Designing a nanobody against a DUF4296 domain-containing protein

How do you grip a helical surface where greasy side chains sit right beside charged ones? Covering the first kind is rewarding, but covering the second costs water contacts that have to be repaid. That is the problem posed by this site on a DUF4296 domain-containing protein from a Lentimicrobiaceae bacterium. Nothing here is measured: every structure and every effect on binding is a computed prediction.

Our target: MEIKRLKILALTVLLFLMSCDNNSKEKTTVPSVVLTEKQMVDIITDVQIIEQAINYRRGKNIKITNLKTKGFDAVFDHYGITDSIFLENLDYYNSNPVLMKSIMDSVNVYFKSMKNTEEMK

Our starting nanobody: EVKLVESGGGLVQPGGSLRLSCAASGSTFSKLLMGWYRQTPGKQRDLVADILPGGTTNYGDSVKGRFTISRDNTKNTVYLQMNSLKPEDTAVYYCYGARSDDDDYWGQGTQVTVSS

Predicted complex (target, then binder):
């Protein structure tokens, strides 16, 4: 299975868990490397920027192959982690929905600021 | 409106170096995925490098290890340091800024020519 497909599925599962009433959690283990809430906000923000860039560029005369195959790994490399460490931390933070909501609210502040038409003009 | 202005293109010998600059106007620069694409006639624009607001960089396979992208949010400027240039690097280089919910911003392009 492609690593980028797993990473996309992990983001989809995260969004699904936040908007679905299925609250079943796997047994939560402490990640081998515990990421801070700030790091989680930064990483999730960067991953979503890449996802939106891929989606926006489909069907335009712009080659997106590199972004699709390497973009997520570049994010994880920048933060000195692996996809496994990130997924462990997603599971860890998902076990506390209040904390995960706080992280996602902070992520959404970034994208909300991008929609201000005064800034975009 | 965000406007992007490239500079630093030109003619250089194989093995030489160039530094491209892309100056952005507008208050959202620090929040944009910024980068460079290049295009030769008859081909799609191909990724050279991009840099996320948090500093993550991504490179096209043919330029990794030779090119370095950086950004200076205080000057609203993205740089592309191009080392060990090859004839295959000859192209029009476009600066771009990715929006989260609308069209990307693109510069008009700057020609880079690598020839003896």
């Amino acid at each position: 299975m492609e690593i980028k497909r797993l990473k996309i599925l992990a983001l989809t599962v995260l969004l699904f868990l936040m908007s679905c009433d299925n609250n079943s959690k796997e047994k939560t283990t402490v990640p081998s490397v515990v990421l801070t809430e700030k790091q989680m906000v930064d990483i999730i923000t960067d991953v979503q920027i890449i996802e939106q860039a891929i989606n926006y560029r489909r069907g335009k005369n712009i080659k997106i192959t590199n972004l699709k195959t390497k973009g997520f790994d570049a994010v994880f490399d920048h933060y000195g982690i692996t996809d496994s460490i990130f997924l462990e931390n997603l599971d860890y933070y998902n076990s506390n929905p209040v904390l995960m909501k706080s992280i996602m609210d902070s992520v959404n502040v970034y994208f909300k600021s991008m929609k201000n038409t005064e800034e975009m003009k | 409106e965000v406007k992007l202005v490239e500079s630093g293109g030109g003619l250089v010998q194989p093995g030489g170096s160039l530094r491209l600059s892309c100056a952005a106007s507008g208050s959202t620069f620090s929040k944009l995925l910024m980068g460079w694409y290049r295009q030769t006639p008859g081909k799609q624009r191909d990724l050279v490098a991009d840099i996320l607001p948090g500093g993550t960089t991504n490179y096209g396979d043919s330029v990794k290890g030779r090119f370095t992208i950086s950004r200076d949010n205080t000057k609203n400027t993205v740089y592309l340091q191009m080392n060990s240039l090859k004839p295959e690097d000859t192209a029009v280089y476009y600066c771009y800024g990715a929006r989260s919910d609308d069209d990307d911003y693109w510069g008009q392009g700057t020609q880079v020519t690598v020839s003896s």

Numbering runs sequentially along each chain, without an antibody scheme. At the start, the binder's CDR1 lies against target Ile49, Tyr110 and Met114. CDR2 covers target Asp46, Ile50 and the helix bearing Ala74, Val75 and His78. CDR3 reaches target Arg57, Lys60, Phe111 and Lys115, while the framework runs along the target loop around Lys63. Edits are always in the binder, and each design is compared with the current lead, initially this starting sequence.

Design 1. We check Thr28Ile and Lys31Arg in silico, and the pair looks like a wash for binding. Ile28 finds target Thr117, and Arg31 keeps the grip on target Tyr110 and Met114 while moving its hydrogen bond from Ser113 to Thr117. Elsewhere, binder Arg99 meets target Glu118, but contacts with target Arg57, Lys60 and Ile62 drop away. Gains and losses may cancel, and we keep the starting design.

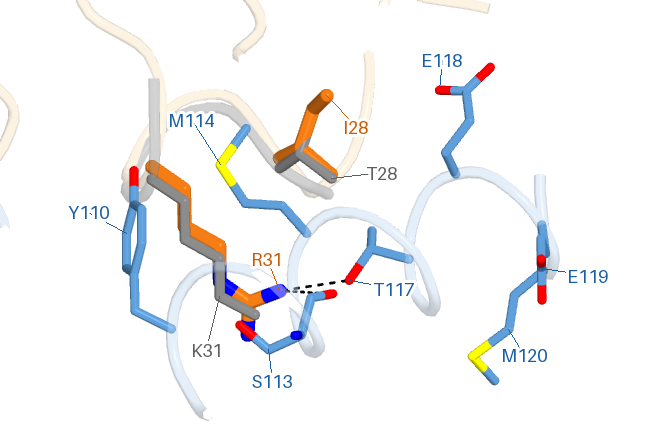
Lys31Arg and Thr28Ile near target Tyr110, Ser113, Met114 and Thr117, with old side chains gray, new ones orange and target residues blue. Dashes in these pictures mark polar contacts in a single prediction; some don't hold up in repeat predictions, and the text doesn't count them.

Design 2. Ser27Gly, Leu32Phe and Leu52Val make predicted binding weaker, and the model cannot settle on a placement. Ser27 and Leu32 have little contact to lose, but Leu52 rests against target Asp46 and Ile50, where a shorter valine might fall short. We cannot separate the three edits, and none is kept.

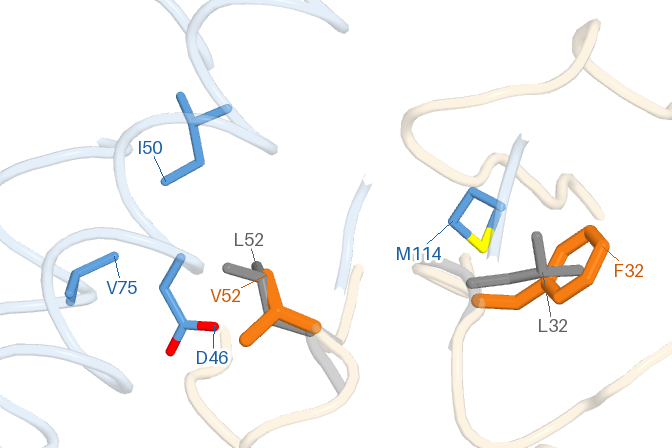
Leu52Val and Leu32Phe, laid onto the earlier pose, with target Asp46, Ile50, Val75 and Met114.

Design 3. Our comment on Leu32Phe, Thr56Ser and Ser100Ala is that they seem to hurt predicted binding. Again there is no reliable pose. Serine removes a methyl group from a residue lying against target Ala74, Val75 and His78, and alanine removes a hydroxyl beside target Phe111. Phe32, shared with the previous design, is also a suspect. The current lead stands.

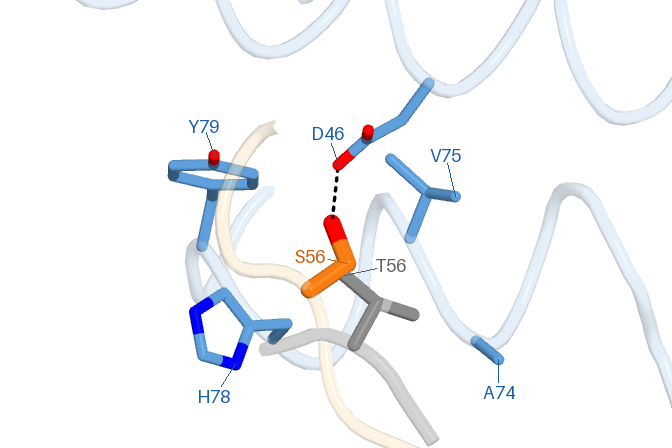
Thr56Ser beside target Ala74, Val75 and His78.

Design 4. Gly26Leu and Asp102Ser are expected to improve binding. Leu26 has no lasting contact, and Ser102 only grazes target Tyr56, as the aspartate does. Binder Tyr37 gains a hydrogen bond to the backbone of target Lys63. Thinning the negative charge on CDR3 might help, but the contacts at the edited positions do not explain the gain. This becomes the current lead.

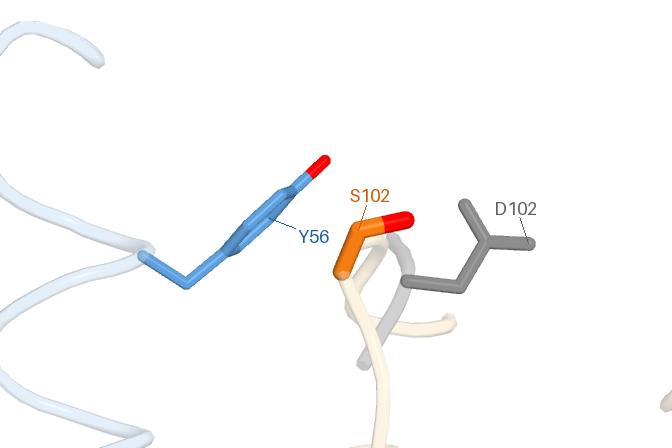
Asp102Ser next to target Tyr56.

Design 5. Checked in silico, Thr28Ile, Tyr96Met and Arg99Asp look like an upgrade in binding. Ile28 touches target Thr117 but gives up the contact with Met114 that threonine has in the current lead. Met96 stays against target Arg57 without the tyrosine's hydrogen bond, and Asp99 puts a negative charge near target Glu118. Binder Tyr37 also loses its new bond. None of that accounts for an improvement, so we carry all three edits forward without crediting any one.

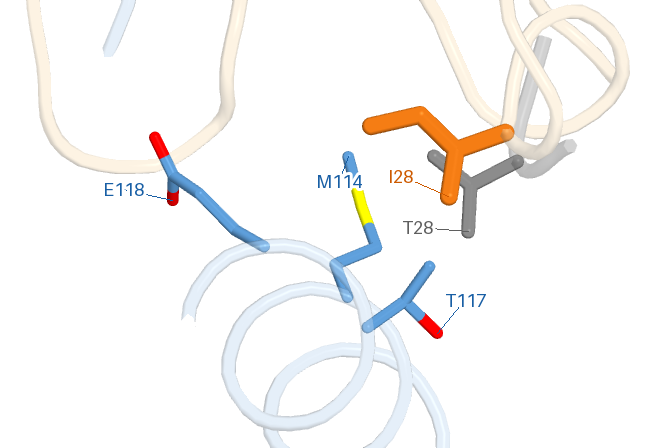
Thr28Ile with target Met114, Thr117 and Glu118.

Design 6. Leu33His and Leu52His make modelled binding far weaker, leaving no trustworthy pose. Both leucines touch target Ile49, and Leu52 also covers Asp46 and Ile50. A polar imidazole ring is probably a poor substitute against those isoleucines, though either edit could be responsible. The leucines stay.

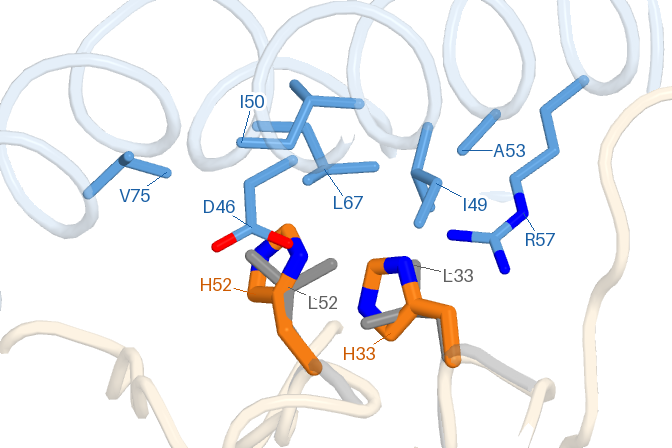
Leu52His and Leu33His, laid onto the earlier pose, with target Asp46, Ile49 and Ile50.

Design 7. The predicted verdict on Ile28Val, Asp50Gly and Ser102Arg is that they hurt binding badly. The model finds no convincing complex. Valine shortens the side chain touching target Thr117, glycine removes one that skims target Leu67, and arginine adds bulk and charge near target Tyr56 and Glu118. Such light contacts do not explain so large a loss, and we discard all three edits.

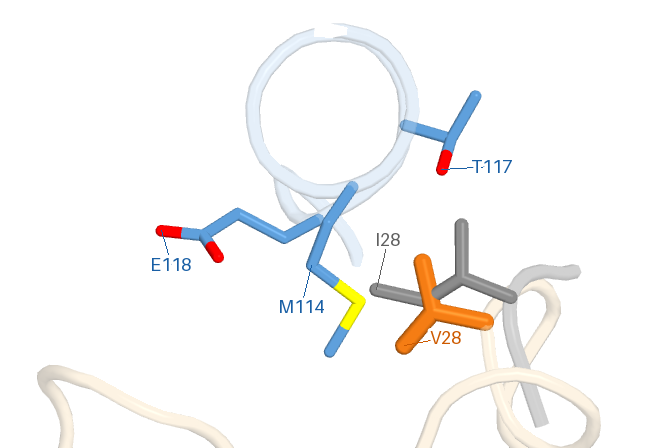
Ile28Val facing target Met114, Thr117 and Glu118.

Design 8. Ser27Glu is expected to leave binding about as it is. Serine only brushes target Thr117, and glutamate finds no regular partner, so this position probably faces mostly water. Binder Leu33 and Ser100 slip off target Ile49 and Met114, respectively, at no evident cost. We keep serine.

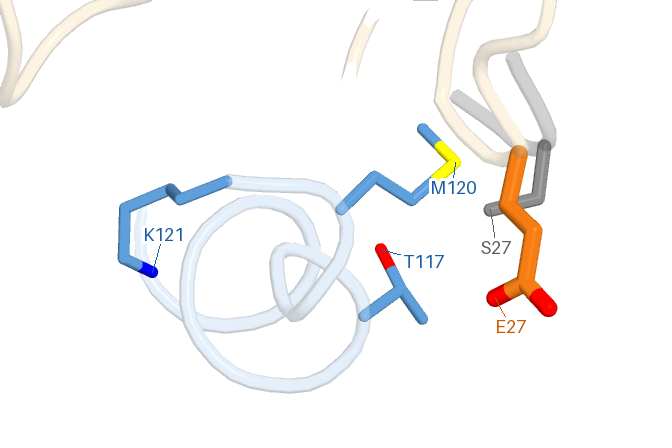
Ser27Glu near target Thr117, Met120 and Lys121.

Design 9. Run through the calculation, Gly55Pro looks like a downgrade in binding. Both residues just graze target His78, and binder Ser102 even gains a backbone hydrogen bond to target Tyr56. The cause may therefore lie within CDR2: glycine can adopt backbone angles that proline's ring forbids. Gly55 remains.

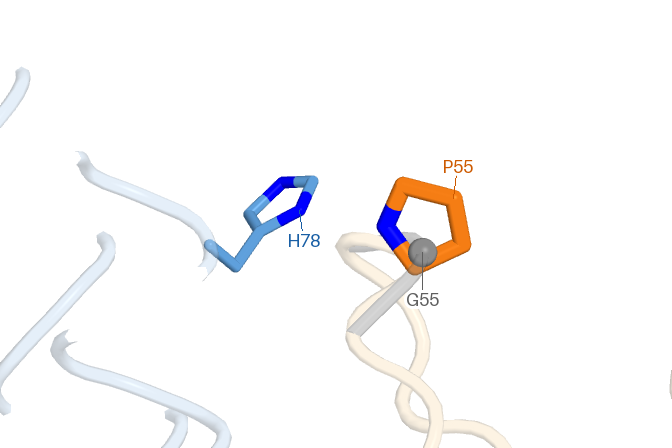
Gly55Pro beside target His78.

Design 10. Lys31Leu, Thr57Phe and Ser100His make predicted binding weaker. Leu31 keeps the backbone hydrogen bond to target Tyr110 and the contact with Met114, but its side chain cannot bond to target Ser113. Phe57, for all its size, still only skims target Ala74. His100 adds a contact with target Gln52, while binder Asp101 loses target Lys115. The larger rings apparently buy too little, and the current lead is unchanged.

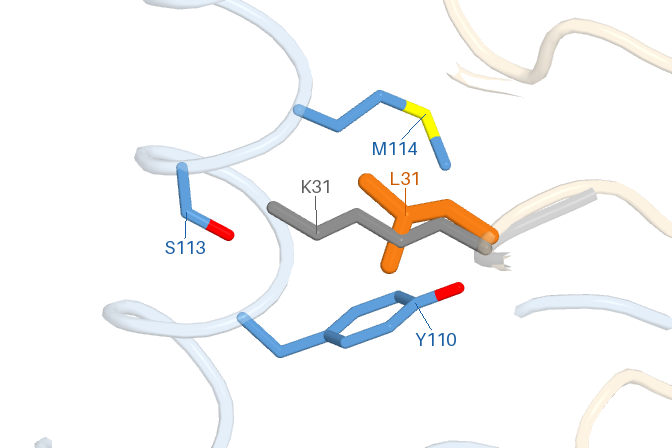
Lys31Leu against target Tyr110, Ser113 and Met114.

Design 11. As for Ser100Asn, it seems not to matter for predicted binding. Asparagine stays against target Phe111 and lets go of Met114. The position apparently accepts another small polar residue, and we stay with serine.

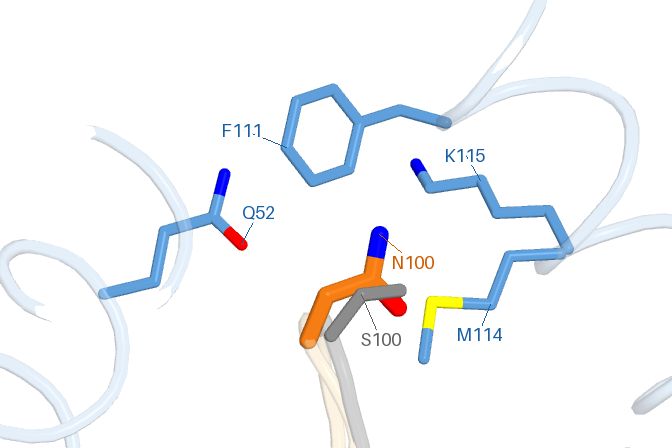
Ser100Asn among target Gln52, Phe111, Met114 and Lys115.

Design 12. Leu52Arg and Gly55Ile are expected to weaken binding severely, and no dependable pose emerges. Arginine could in principle pair with target Asp46, but it would also bring a charge against Ile49 and Ile50. Isoleucine puts a branched side chain where CDR2 may need glycine. Either could do the damage, and neither is kept.

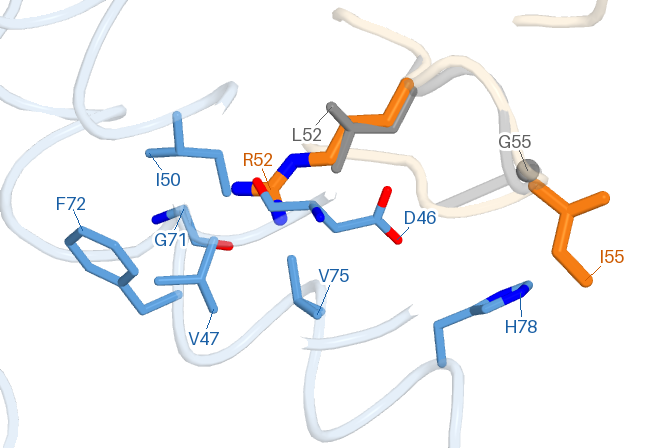
Leu52Arg and Gly55Ile, laid onto the earlier pose, with target Asp46, Ile50, Val75 and His78.

Design 13. We test Leu26Ile and Ser27Thr computationally, and they look like a step down in binding. Ile26 makes a glancing contact with target Lys121, Thr27 brushes target Thr117 as serine does, and binder Ser100 loses target Met114. These small shifts explain little, though adjacent beta-branched residues might constrain CDR1. We keep the current lead.

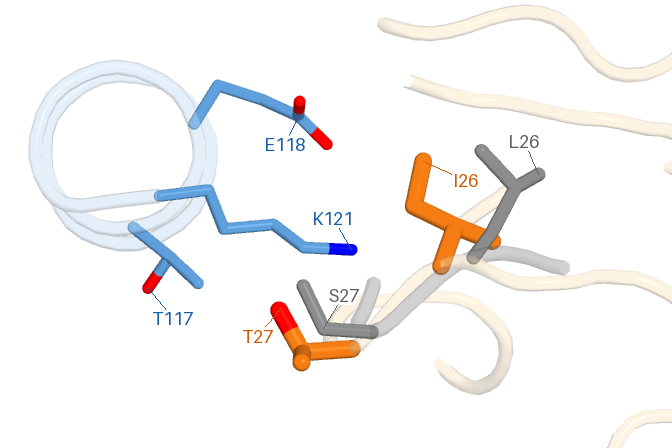
Ser27Thr and Leu26Ile near target Thr117, Glu118 and Lys121.

Design 14. Gly55Ala and Thr56Val make computed binding weaker. Ala55 drifts from target His78, while Val56 covers the same target residues as threonine. But look at the neighbours: binder Gly54 loses its backbone hydrogen bond to target His78, and binder Asn58 loses its bond to target Asn66. That suggests a displaced loop, so both edits are dropped.

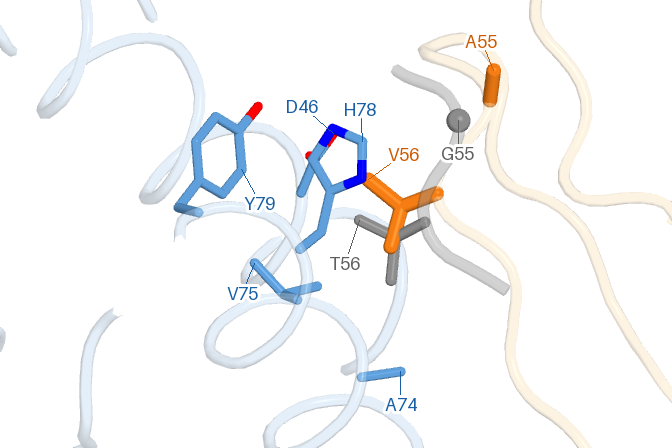
Thr56Val and Gly55Ala with target Ala74, Val75 and His78.

Design 15. Our note on Asp101Val is that it seems to help predicted binding a great deal. Aspartate touches target Lys115 but sits close to the like charge of target Glu118. Valine removes that pairing, lies against both Met114 and Lys115, and gains a backbone hydrogen bond to target Tyr56. Binder Ser100 shifts from target Met114 to Gln52, and binder Lys31 loses its bond to target Ser113. The likely lesson is that this spot prefers a nonpolar group to an acid. This is now the current lead.

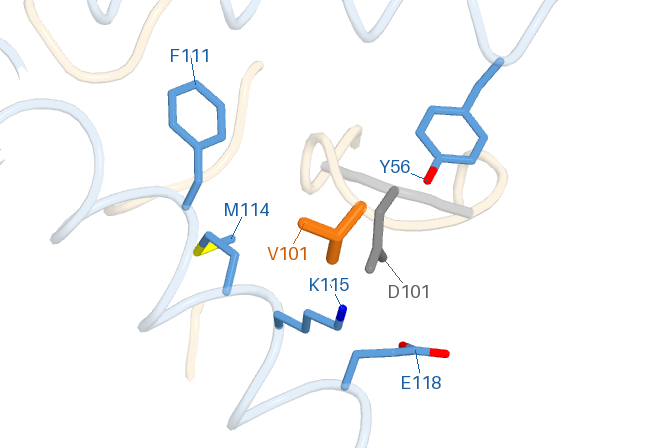
Asp101Val among target Tyr56, Met114, Lys115 and Glu118.

Design 16. Gly55Asn, Thr56Ile and Val101Phe are expected to weaken binding. Phe101 keeps valine's contacts and adds target Phe111, Ile56 covers the same patch as threonine, and Asn55 has no stable partner. Meanwhile, the framework's Asp46 loses its salt bridge to target Lys63, and binder Leu47 moves from target Asn66 to Leu67. Extra bulk may shift the whole nanobody, but with Gly55 also changed we cannot blame the phenylalanine. None is kept.

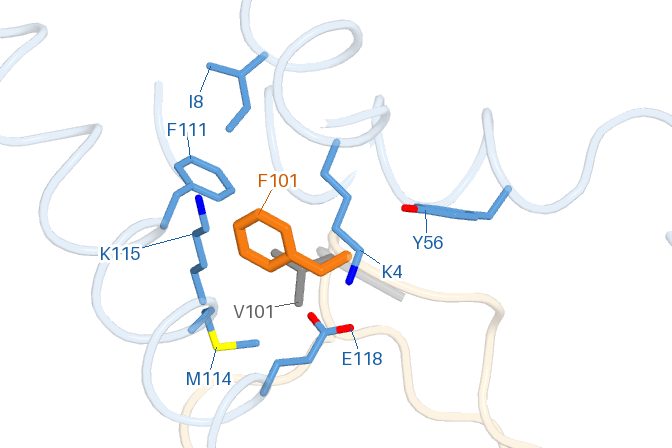
Val101Phe with target Tyr56, Phe111, Met114 and Lys115.

Design 17. Checked in silico, Asp103Thr looks like a major downgrade in binding. The salt bridge to target Lys60 disappears, and threonine only grazes target Tyr56. Binder Ser100 also leaves target Gln52 and Phe111, and the backbone bond to Tyr56 passes from binder Val101 to Ser102. Design 1 loses the same bridge with no net penalty, so the aspartate probably matters for holding CDR3 in position as well. We keep it.

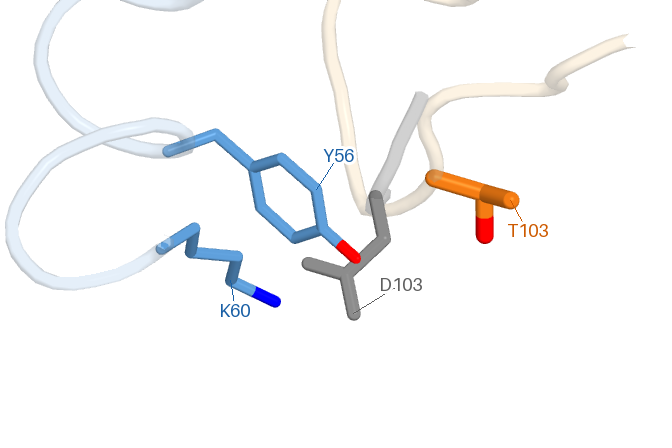
Asp103Thr near target Tyr56 and Lys60.

The best overall is design 15, carrying Gly26Leu, Thr28Ile, Tyr96Met, Arg99Asp, Asp101Val and Asp102Ser. It has a confidently modelled interface and is predicted to bind far better than the start.

Its sequence: EVKLVESGGGLVQPGGSLRLSCAASLSIFSKLLMGWYRQTPGKQRDLVADILPGGTTNYGDSVKGRFTISRDNTKNTVYLQMNSLKPEDTAVYYCMGADSVSDDYWGQGTQVTVSS

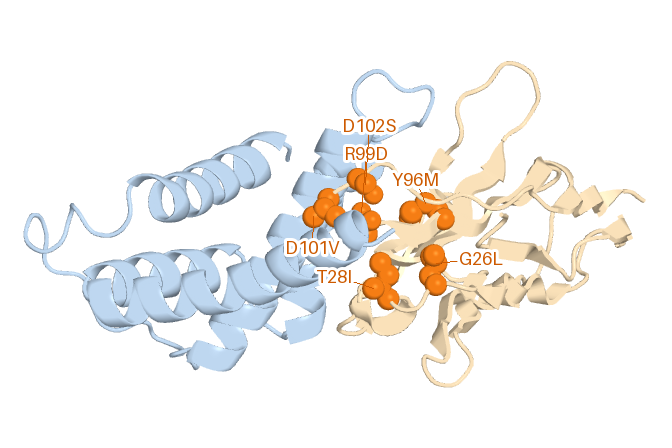
The whole final complex, with the target pale blue, the binder pale orange and side chains that differ from the start as orange spheres.

So what does this target want? The predictions favor placing charge position by position. In the binder's CDR3, they favor a compact nonpolar residue at 101, against target Met114 and Lys115, an aspartate at 103 for target Lys60, and a small polar residue at 100 beside target Phe111. Binder Asp104, Asp46 and Asp61 pair with target Arg57, Lys63 and Lys70, respectively, although no edit tests them.

The predictions also favor keeping binder Leu33 and Leu52 over the target's Ile49 and Ile50 patch, with Gly55 and Thr56 along the His78 helix. Among these, only Gly55 is tested alone. Binder position 31 holds target Tyr110 through its backbone, and both lysine and arginine fit there. What they suggest avoiding is polar or charged groups on the isoleucine patch, any side chain at binder position 55, an acid at 101, and the loss of the acid at 103.